# Mutating an antibody Fv against PqqD

The target is the pyrroloquinoline quinone biosynthesis peptide chaperone PqqD from Alphaproteobacteria.

Target sequence: MTDSAVPRFATGMKFRFDTVRERWVVLGPERLFLPDETAVEVLKLVDGQRSLDDIADALAARFDAPRETIAVDVAAMLRDLAEKGAIRL

Starting Fv, numbered sequentially along each chain: VH: QVQLQESGPGLVKPSETLSLTCTVSGGFMSWLHVSWVRQPPGKGLEWIGYITFRRKTKYNPSLKSRLTISVDMSKSQFSLTLSSATAADTAVYYCARPEDWFSDGIFFYWGQGTLVTVSS VL: DIVMTQSPLSLPVTPGEPASISCRSSQSLEDEDGVQDIAWYLQKPGQSPQLLIYLLNFRASGVPDRFSGSGSGTDFTLKISRVEAEDVGVYYCMQTFRFPTTFGQGTRLEIK

A model of the two together, with the target as the first chain:
Amino acid sequence: MTDSAVPRFATGMKFRFDTVRERWVVLGPERLFLPDETAVEVLKLVDGQRSLDDIADALAARFDAPRETIAVDVAAMLRDLAEKGAIRL
Amino acid sequence: QVQLQESGPGLVKPSETLSLTCTVSGGFMSWLHVSWVRQPPGKGLEWIGYITFRRKTKYNPSLKSRLTISVDMSKSQFSLTLSSATAADTAVYYCARPEDWFSDGIFFYWGQGTLVTVSS
Amino acid sequence: DIVMTQSPLSLPVTPGEPASISCRSSQSLEDEDGVQDIAWYLQKPGQSPQLLIYLLNFRASGVPDRFSGSGSGTDFTLKISRVEAEDVGVYYCMQTFRFPTTFGQGTRLEIK
């Protein structure tokens, strides 16, 4: 299955390293998201240029997991963030 | 819906190894951290440790020398062993996890807990 | 380790009255952006803990709005605006801001 959607962070959302926490966060005007290790790797590839397929391909080259599993997880993760207003698809 | 279910031996003899499993169903394949928390009867909660999707572990320093946490992702099973058990290890053992990839460290889901008694 | 100290340890309340539970951390739980990273759990008699509040003041799904969290730095409070019989149990504060995760010792809320 291909997915040509191109994710980007919604206006006002910042994906950045918090030096006090020593971890990556997604900071918005009304809430903080605490991505786990896997989510951080996906979010590092969200640049408004890579499609969901491009992100899955890049992760499949790096992780020992089936590309199909990675693609399903990436789509589910970014769709959930889009429903929460952090990402635009 | 996410469900967690602990299972274990109920009774463990002193000096033997306490072994537990947590079976997780529902939710995403790459769930974040599965943590173990225990509670001695009538006492408070103690965090034991966690394991990540990538099999990285972090253990409470108070237990680290005796503790192993592992995962079999094909069975959605997380395991805990605590060697050289003593009466102080008698507790209800819970597994717990975040809601999703964006609530790391916050325990939205808990199993029912399983009591392990260490007694001769 | 960050020590989480709760007070009071026992809290008898009359139904319909407010209740307030304090939690003090041995180190700040404030991140670079001013977000306070404390959570609160309720363990009802015979049940597993359940999440009430996270990141200082966000209520978990299904938690009534009579529960609220506040505080900053090292001093945090859980408030119940009007205690109901179903609120009986032991309340725990928790931090996972610094390794290892630690809980307060618990506050037992009872109807008197």
């Amino acid at each position: 299955m291909t997915d040509s959607a191109v994710p980007r962070f919604a206006t006002g959302m910042k994906f950045r390293f918090d030096t006090v926490r020593e971890r990556w966060v997604v900071l918005g005007p009304e809430r903080l998201f605490l991505p786990d290790e896997t989510a951080v790797e996906v979010l590092k590839l969200v640049d408004g240029q890579r499609s969901l397929d491009d992100i899955a391909d890049a992760l499949a080259a790096r992780f020992d997991a089936p590309r199909e599993t990675i693609a399903v997880d990436v789509a589910a993760m970014l769709r959930d963030l889009a429903e929460k207003g952090a990402i635009r698809l | 819906q996410v469900q967690l279910q602990e299972s274990g031996p109920g009774l463990v003899k002193p000096s033997e190894t306490l072994s537990l499993t947590c079976t997780v169903s529902g939710g995403f394949m790459s769930w974040l951290h599965v943590s173990w928390v225990r509670q001695p009867p009538g006492k408070g909660l103690e965090w034991i440790g966690y394991i990540t999707f990538r099999r990285k572990t972090k253990y409470n320093p108070s237990l680290k020398s005796r503790l192993t946490i592992s995962v079999d992702m094909s069975k959605s099973q997380f395991s805990l062993t605590l060697s050289s058990a003593t009466a102080a290890d008698t507790a209800v053992y819970y597994c717990a996890r975040p809601e999703d990839w964006f609530s790391d460290g916050i325990f939205f889901y808990w199993g029912q807990g399983t009591l392990v008694t260490v007694s001769s | 380790d960050i020590v989480m100290t709760q007070s009071p340890l026992s809290l008898p309340v009359t139904p319909g009255e407010p209740a307030s539970i304090s939690c003090r951390s041995s180190q700040s739980l404030e991140d670079e952006d001013g977000v306070q990273d404390i959570a609160w759990y309720l363990q009802k008699p015979g049940q597993s803990p359940q999440l009430l509040i996270y990141l200082l003041n966000f209520r978990a799904s299904g938690v009534p709005d009579r529960f609220s969290g506040s505080g900053s730095g090292t001093d945090f409070t859980l408030k119940i605006s009007r205690v109901e019989a179903e609120d009986v149990g032991v309340y725990y504060c928790m931090q996972t801001f610094r390794f290892p995760t630690t809980f307060g010792q618990g506050t037992r809320l009872e109807i008197k």

All structures and binding outcomes here are a model's predictions, not measurements.

## Salt bridges and CDR-L3

Step 1 combined heavy-chain R54I and D100E with light-chain R98K. R54 had formed a salt bridge with target E37 and rested on F63, D100 had paired with target K84, and R98 had hydrogen-bonded to the target's V20 backbone. The calculation strongly disfavored the variant relative to the starting design. It gave no reliable pose, so the cause could not be traced, though two of the three mutations had conserved charge.

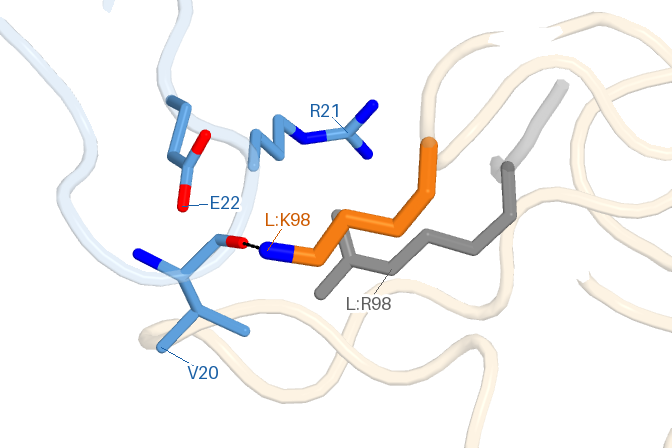
Light-chain R98K near target V20, R21 and E22, with the old side chain gray, the new one orange and target residues blue. Each close-up shows one of several predicted models, with close polar atoms joined by dashes; only those that persist from model to model count as bonds in the text.

Step 2 made one mutation, light-chain F97L, where phenylalanine had packed against target V20 and R21. It was favored by the calculation and became the running best. Leucine kept both contacts, although light-chain R98 lost its hydrogen bond to V20. A smaller hydrophobic side chain may simply have fitted this surface more comfortably.

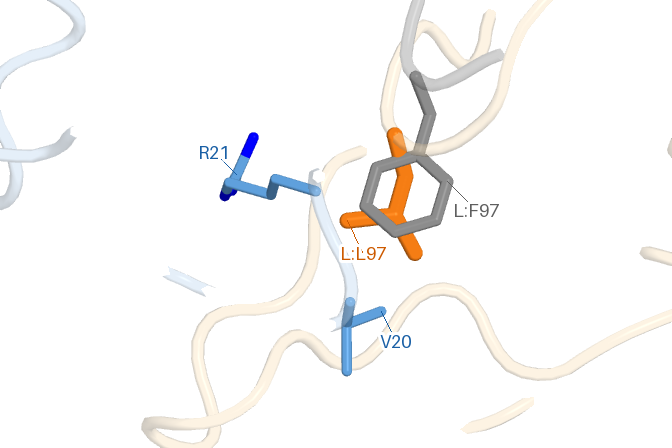
Light-chain F97L beside target V20 and R21.

## CDR-L1 and contacts across the interface

Step 3 paired heavy-chain F28S with light-chain D31G. In the running best, F28 had no stable contact, while D31 formed a salt bridge with target R21 but also pressed against the like-charged D18. The calculation strongly favored the pair, and both mutations were carried forward.

S28 made no lasting contact, and G31 only grazed target D18, V20 and R21. Light-chain D33 lost a salt bridge to target R16, but heavy-chain H33 now reached target D36, and heavy-chain Y50 and T52 reached target E37. Relieving the repulsion with D18 may have let the Fv settle differently, though neither mutation was tested alone.

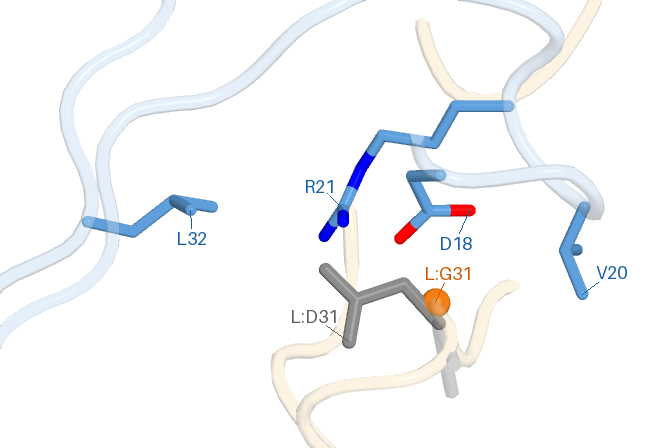
Light-chain D31G near target D18, V20, R21 and L32.

Step 4 introduced heavy-chain D104Q with light-chain D33G and R98E. These positions had formed salt bridges with target R23, R21 and E22, respectively, although both aspartates also lay near acidic residues. This set was heavily disfavored. Q104 kept a backbone hydrogen bond to target L34, but all three salt bridges vanished, and heavy-chain W31 and Y50 lost contacts too. The lost charge pairs probably outweighed any relief from repulsion.

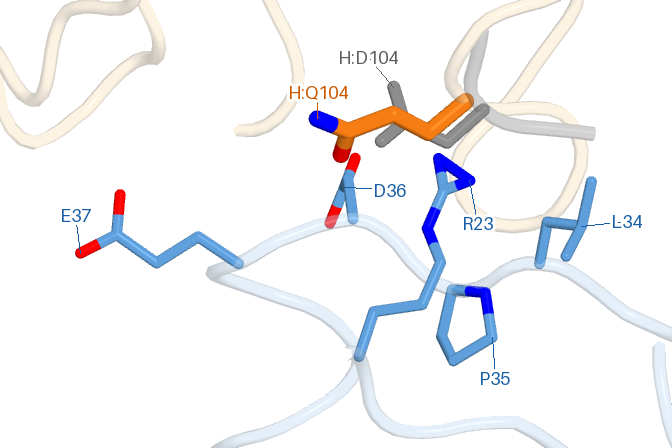
Heavy-chain D104Q with target R23, L34, P35, D36 and E37.

In step 5, heavy-chain M29F accompanied light-chain V35F. M29 had no persistent contact, whereas V35 touched target L32 and hydrogen-bonded through its backbone to R21. The calculation was essentially indifferent, and the running best stood. F29 made no steady contact either. F35 spread across target L27, E30, R31 and L32, but its bond to R21 disappeared, as did one from light-chain E32 to the target's T19 backbone. Packing gains and polar losses may have cancelled.

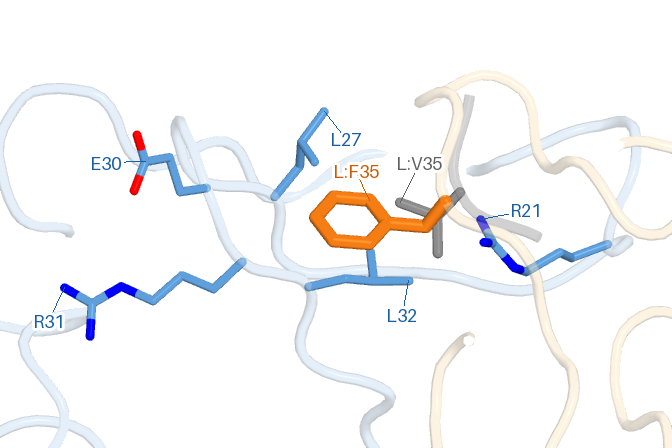
Light-chain V35F among target R21, L27, E30, R31 and L32.

Step 6 brought heavy-chain L32V and T52V together with light-chain E32P. L32 had brushed target D36, T52 had packed against target E37, and E32 had hydrogen-bonded to target D18 and T19. The calculation disfavored the result. Both valines kept the old contacts, but P32 only packed against target D18 and V20, and heavy-chain W31 and R54 left target F63. Proline has neither a backbone NH nor a polar side chain, so the missing hydrogen bonds were a plausible cost.

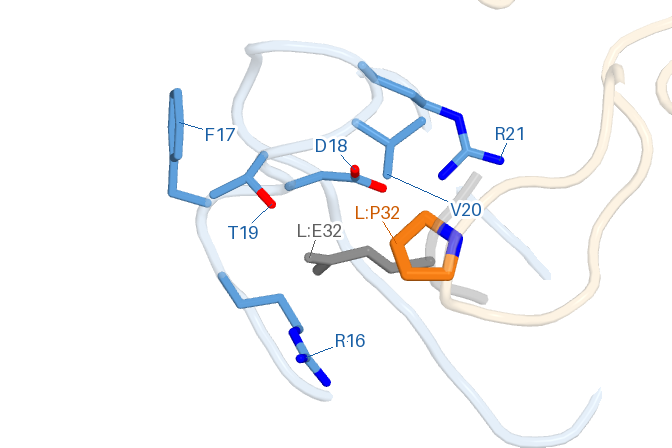
Light-chain E32P along target R16 through R21.

## CDR-H3 and the target's hydrophobic patch

Step 7 tested heavy-chain F102L and D104T with light-chain G31R. F102 had nestled among target F33, P35, A39, M77 and L81, D104 had paired with target R23, and G31 had made only glancing contacts. The combination was strongly disfavored, and the model could not place it with confidence. A smaller hydrophobic anchor, a missing charge or an arginine crowded near target R21 could each have contributed.

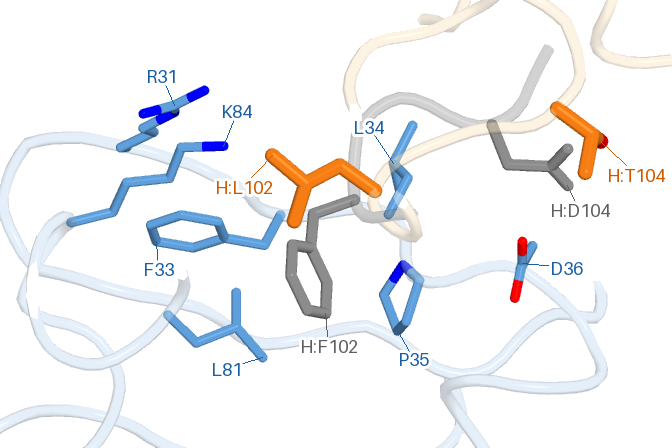
Heavy-chain F102L and D104T near target F33, L34, P35, D36 and L81.

Step 8 joined heavy-chain Y50H and F102L to light-chain L97I. Y50 had hydrogen-bonded to target E37, F102 had filled the hydrophobic patch, and L97 had lain against target V20 and R21. This variant was disfavored by the calculation. I97 preserved its contacts, but H50 lost E37, and L102 no longer reached target A39 or M77. Neighboring heavy-chain contacts also shifted. Leucine appeared too small for the patch, although the lost hydrogen bond may have mattered as well.

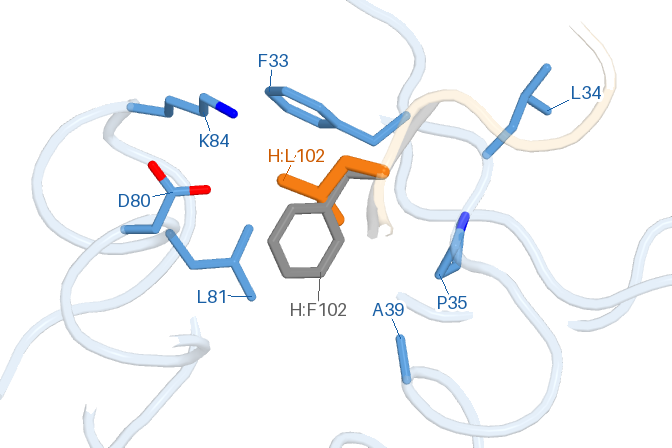
Heavy-chain F102L with target F33, L34, P35, A39 and L81.

Step 9 combined heavy-chain F102I, at the same hydrophobic patch, with light-chain G31Y, where glycine had skimmed target D18, V20 and R21. The calculation disfavored this pair by a wide margin and left its pose uncertain. Isoleucine may have been a poor substitute for a flat ring, or tyrosine may have been too bulky for the glycine site.

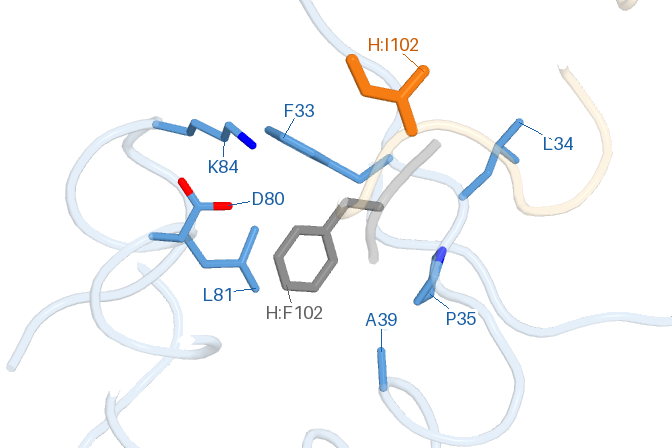
Heavy-chain F102I, laid onto the earlier design's pose, near target F33, P35, A39 and L81.

Step 10 made heavy-chain S103A with light-chain D37S and R98H. S103 had shared a backbone hydrogen bond with target L34. D37 had paired with target R21, and R98 had engaged target E22 and the V20 backbone. The mutations were strongly disfavored. A103 retained its bond, as expected for a backbone interaction, but S37 offered R21 only a hydrogen bond and H98 had no stable partner. The two lost salt bridges were the likeliest explanation.

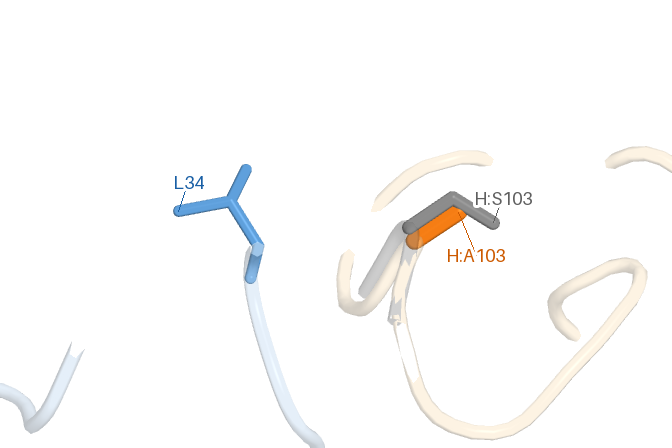
Heavy-chain S103A beside target L34.

## The charged edges

Step 11 combined heavy-chain R54V and D100Y with light-chain D33T. R54 had rested on target F63 near the like-charged R62, while D100 and D33 had formed salt bridges with target K84 and R21, respectively. The calculation came down heavily against the variant and found no dependable pose. Removing two acidic partners of the target's basic residues was one possible cause.

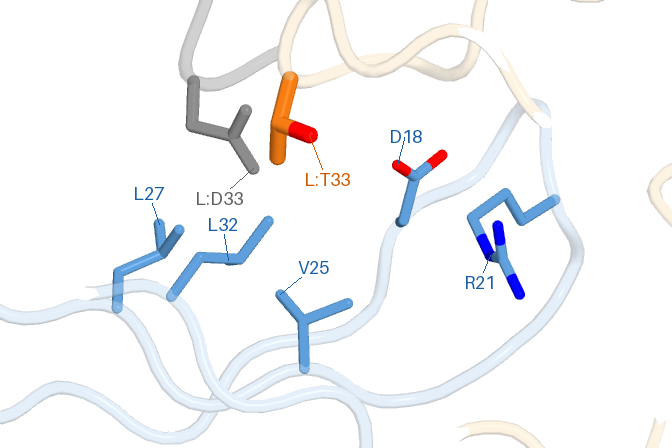
Light-chain D33T near target D18, R21, V25, L27 and L32.

Step 12 placed G31R, E32T and D37E in the light chain. G31 had lain lightly against the target's D18 to R21 stretch, E32 had hydrogen-bonded to target D18 and T19, and D37 had paired with target R21. These changes were strongly disfavored, with no trustworthy structure to inspect. The loop had become more positive near target R21, which may have hurt, as may the added bulk at position 31.

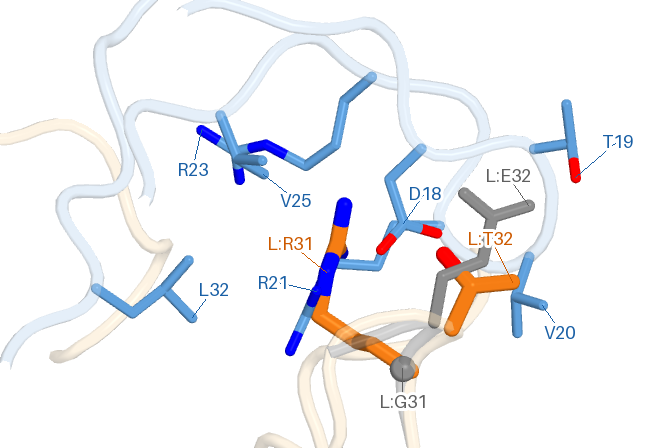
Light-chain E32T and G31R, laid onto the earlier design's pose, near target D18, T19, V20 and R21.

## The tryptophans and the surrounding loops

Step 13 made heavy-chain W31F, K58Y and I106G. W31 had packed against target T38, F63, I70 and D73 and hydrogen-bonded to D73, while K58 and I106 had only brushed target E37 and L34, respectively. The calculation strongly disfavored the trio.

F31 shifted toward target V42 and V74 and, lacking the indole NH, lost the bond to D73. G106 made no steady contact. Y58 gained a bond to target E37, and heavy-chain S28 and S30 gained bonds to D73. However, heavy-chain Y50 lost its bond to E37, and heavy-chain F102 lost target F33 and its backbone bond to L34. The new polar contacts apparently could not compensate for disturbed anchors.

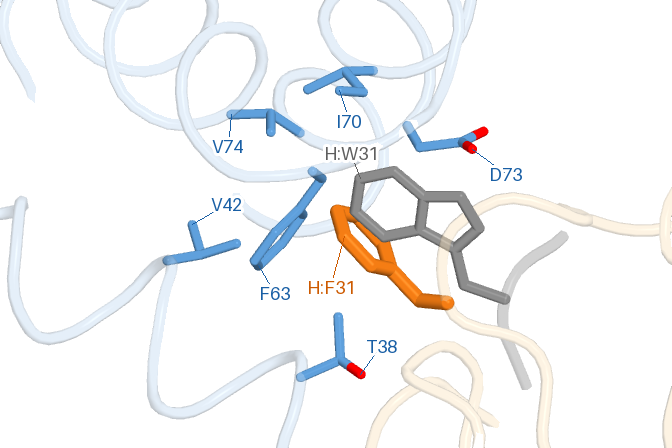
Heavy-chain W31F among target T38, V42, F63, I70, D73 and V74.

Step 14 tested light-chain V35F alone, replacing the valine that touched target L32 and R21. The calculation neither favored nor disfavored it, and it was not kept. F35 packed against target L27, R31 and L32 but gave up the backbone bond to R21, and heavy-chain H33 lost contact with target D36. As in step 5, broader packing brought no predicted gain in binding.

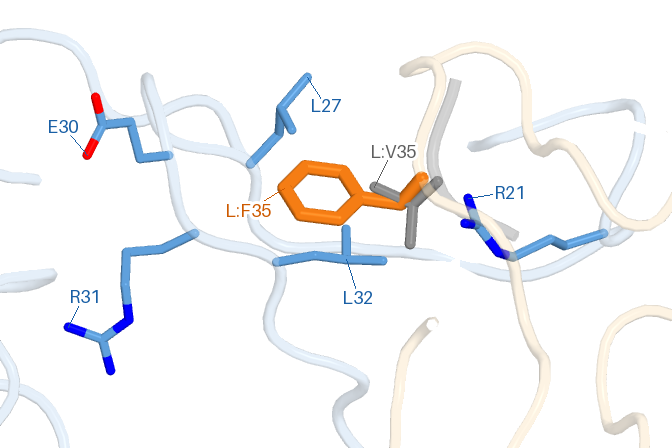
Light-chain V35F with target R21, L27, E30, R31 and L32.

Step 15 grouped heavy-chain W101D with light-chain D37H and L97K. W101 had packed against target A76 and M77 and shared a backbone hydrogen bond with D36. Both light-chain residues had contacted target R21. The variant was heavily disfavored, and its pose was unresolved. Repulsion was a reasonable guess, since the mutations would put an acid near target D36 and a lysine near R21 while removing a salt bridge.

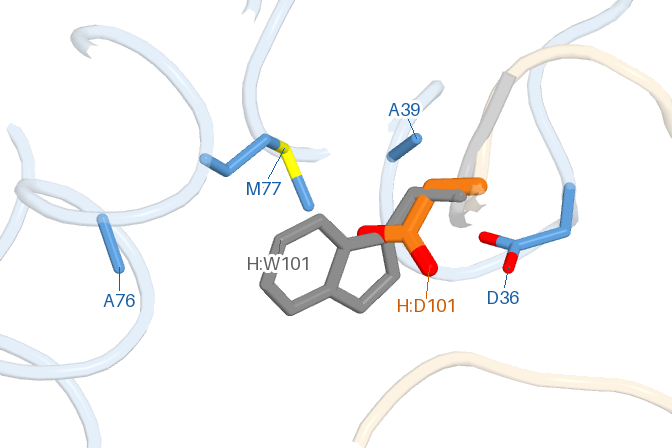
Heavy-chain W101D near target D36, A39, A76 and M77.

Step 16 tried heavy-chain S103G with light-chain G31Y and D37P. S103 had bonded to the target's L34 backbone, G31 had hardly touched the target, and D37 had paired with target R21. The calculation strongly disfavored these mutations and produced no convincing pose. Altered loop flexibility, crowding and the lost charge were all possible causes.

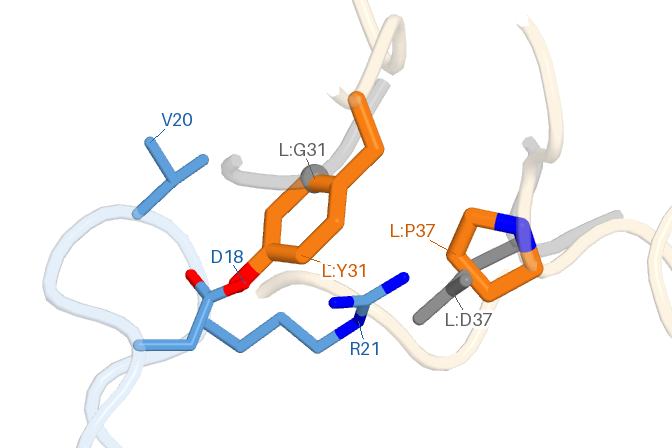
Light-chain G31Y and D37P, laid onto the earlier design's pose, near target D18, V20 and R21.

Step 17 made heavy-chain T52S, K56T and W101H. T52 had packed against target E37, K56 had no regular partner, and W101 had contacted target D36, A76 and M77. The set was favored by the calculation and became the running best.

S52 and T56 both hydrogen-bonded to target E37, while heavy-chain Y50 lost its bond there. H101 gave up target A76 but kept M77 and the backbone bond to D36, and added another hydrogen bond to D36. Neutral donors seemed to suit these target carboxylates, though no single mutation could be credited.

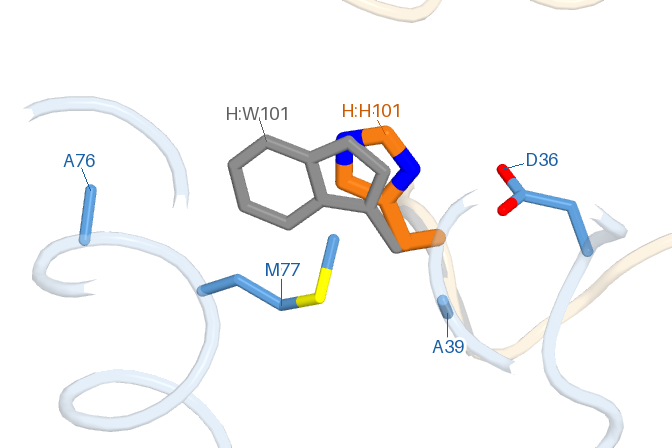
Heavy-chain W101H with target D36, A39, A76 and M77.

## What PqqD wants from a binder

The best design overall carried heavy-chain F28S, T52S, K56T and W101H with light-chain D31G and F97L. The calculation strongly favored it over the starting design and modelled its interface with confidence.

Final sequence: VH: QVQLQESGPGLVKPSETLSLTCTVSGGSMSWLHVSWVRQPPGKGLEWIGYISFRRTTKYNPSLKSRLTISVDMSKSQFSLTLSSATAADTAVYYCARPEDHFSDGIFFYWGQGTLVTVSS VL: DIVMTQSPLSLPVTPGEPASISCRSSQSLEGEDGVQDIAWYLQKPGQSPQLLIYLLNFRASGVPDRFSGSGSGTDFTLKISRVEAEDVGVYYCMQTLRFPTTFGQGTRLEIK

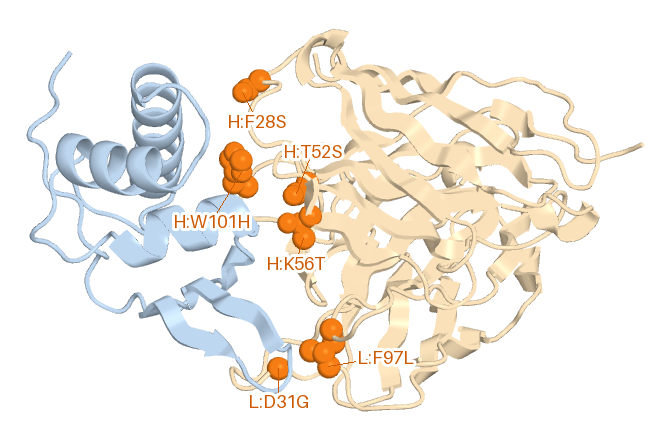
The final complex, with the target pale blue, the binder pale orange and side chains that differ from the start shown as orange spheres.

The predictions favored a heavy chain with two aromatic anchors: F102 in the target's F33, P35, A39, M77 and L81 patch, and W31 packing near target T38 and hydrogen-bonding to D73. Heavy-chain residues 101 to 104 held target L34 and D36 through backbone hydrogen bonds. Around target D36 and E37, the preferred design offered neutral donors at heavy-chain S52, T56 and H101.

The target's basic residues were best served in the model by aspartates: heavy-chain D100 for K84, heavy-chain D104 for R23, and light-chain D33 and D37 for R21. The favored light chain also had glycine at 31, a hydrogen-bonding glutamate at 32 and leucine at 97.

The calculations argued against shrinking the aromatic anchors, removing those aspartates, replacing light-chain R98 or adding bulk at light-chain position 31, and a phenylalanine at light-chain position 35 offered no advantage. Because most mutations were tested in groups, these preferences were clearer as a pattern than for any one position.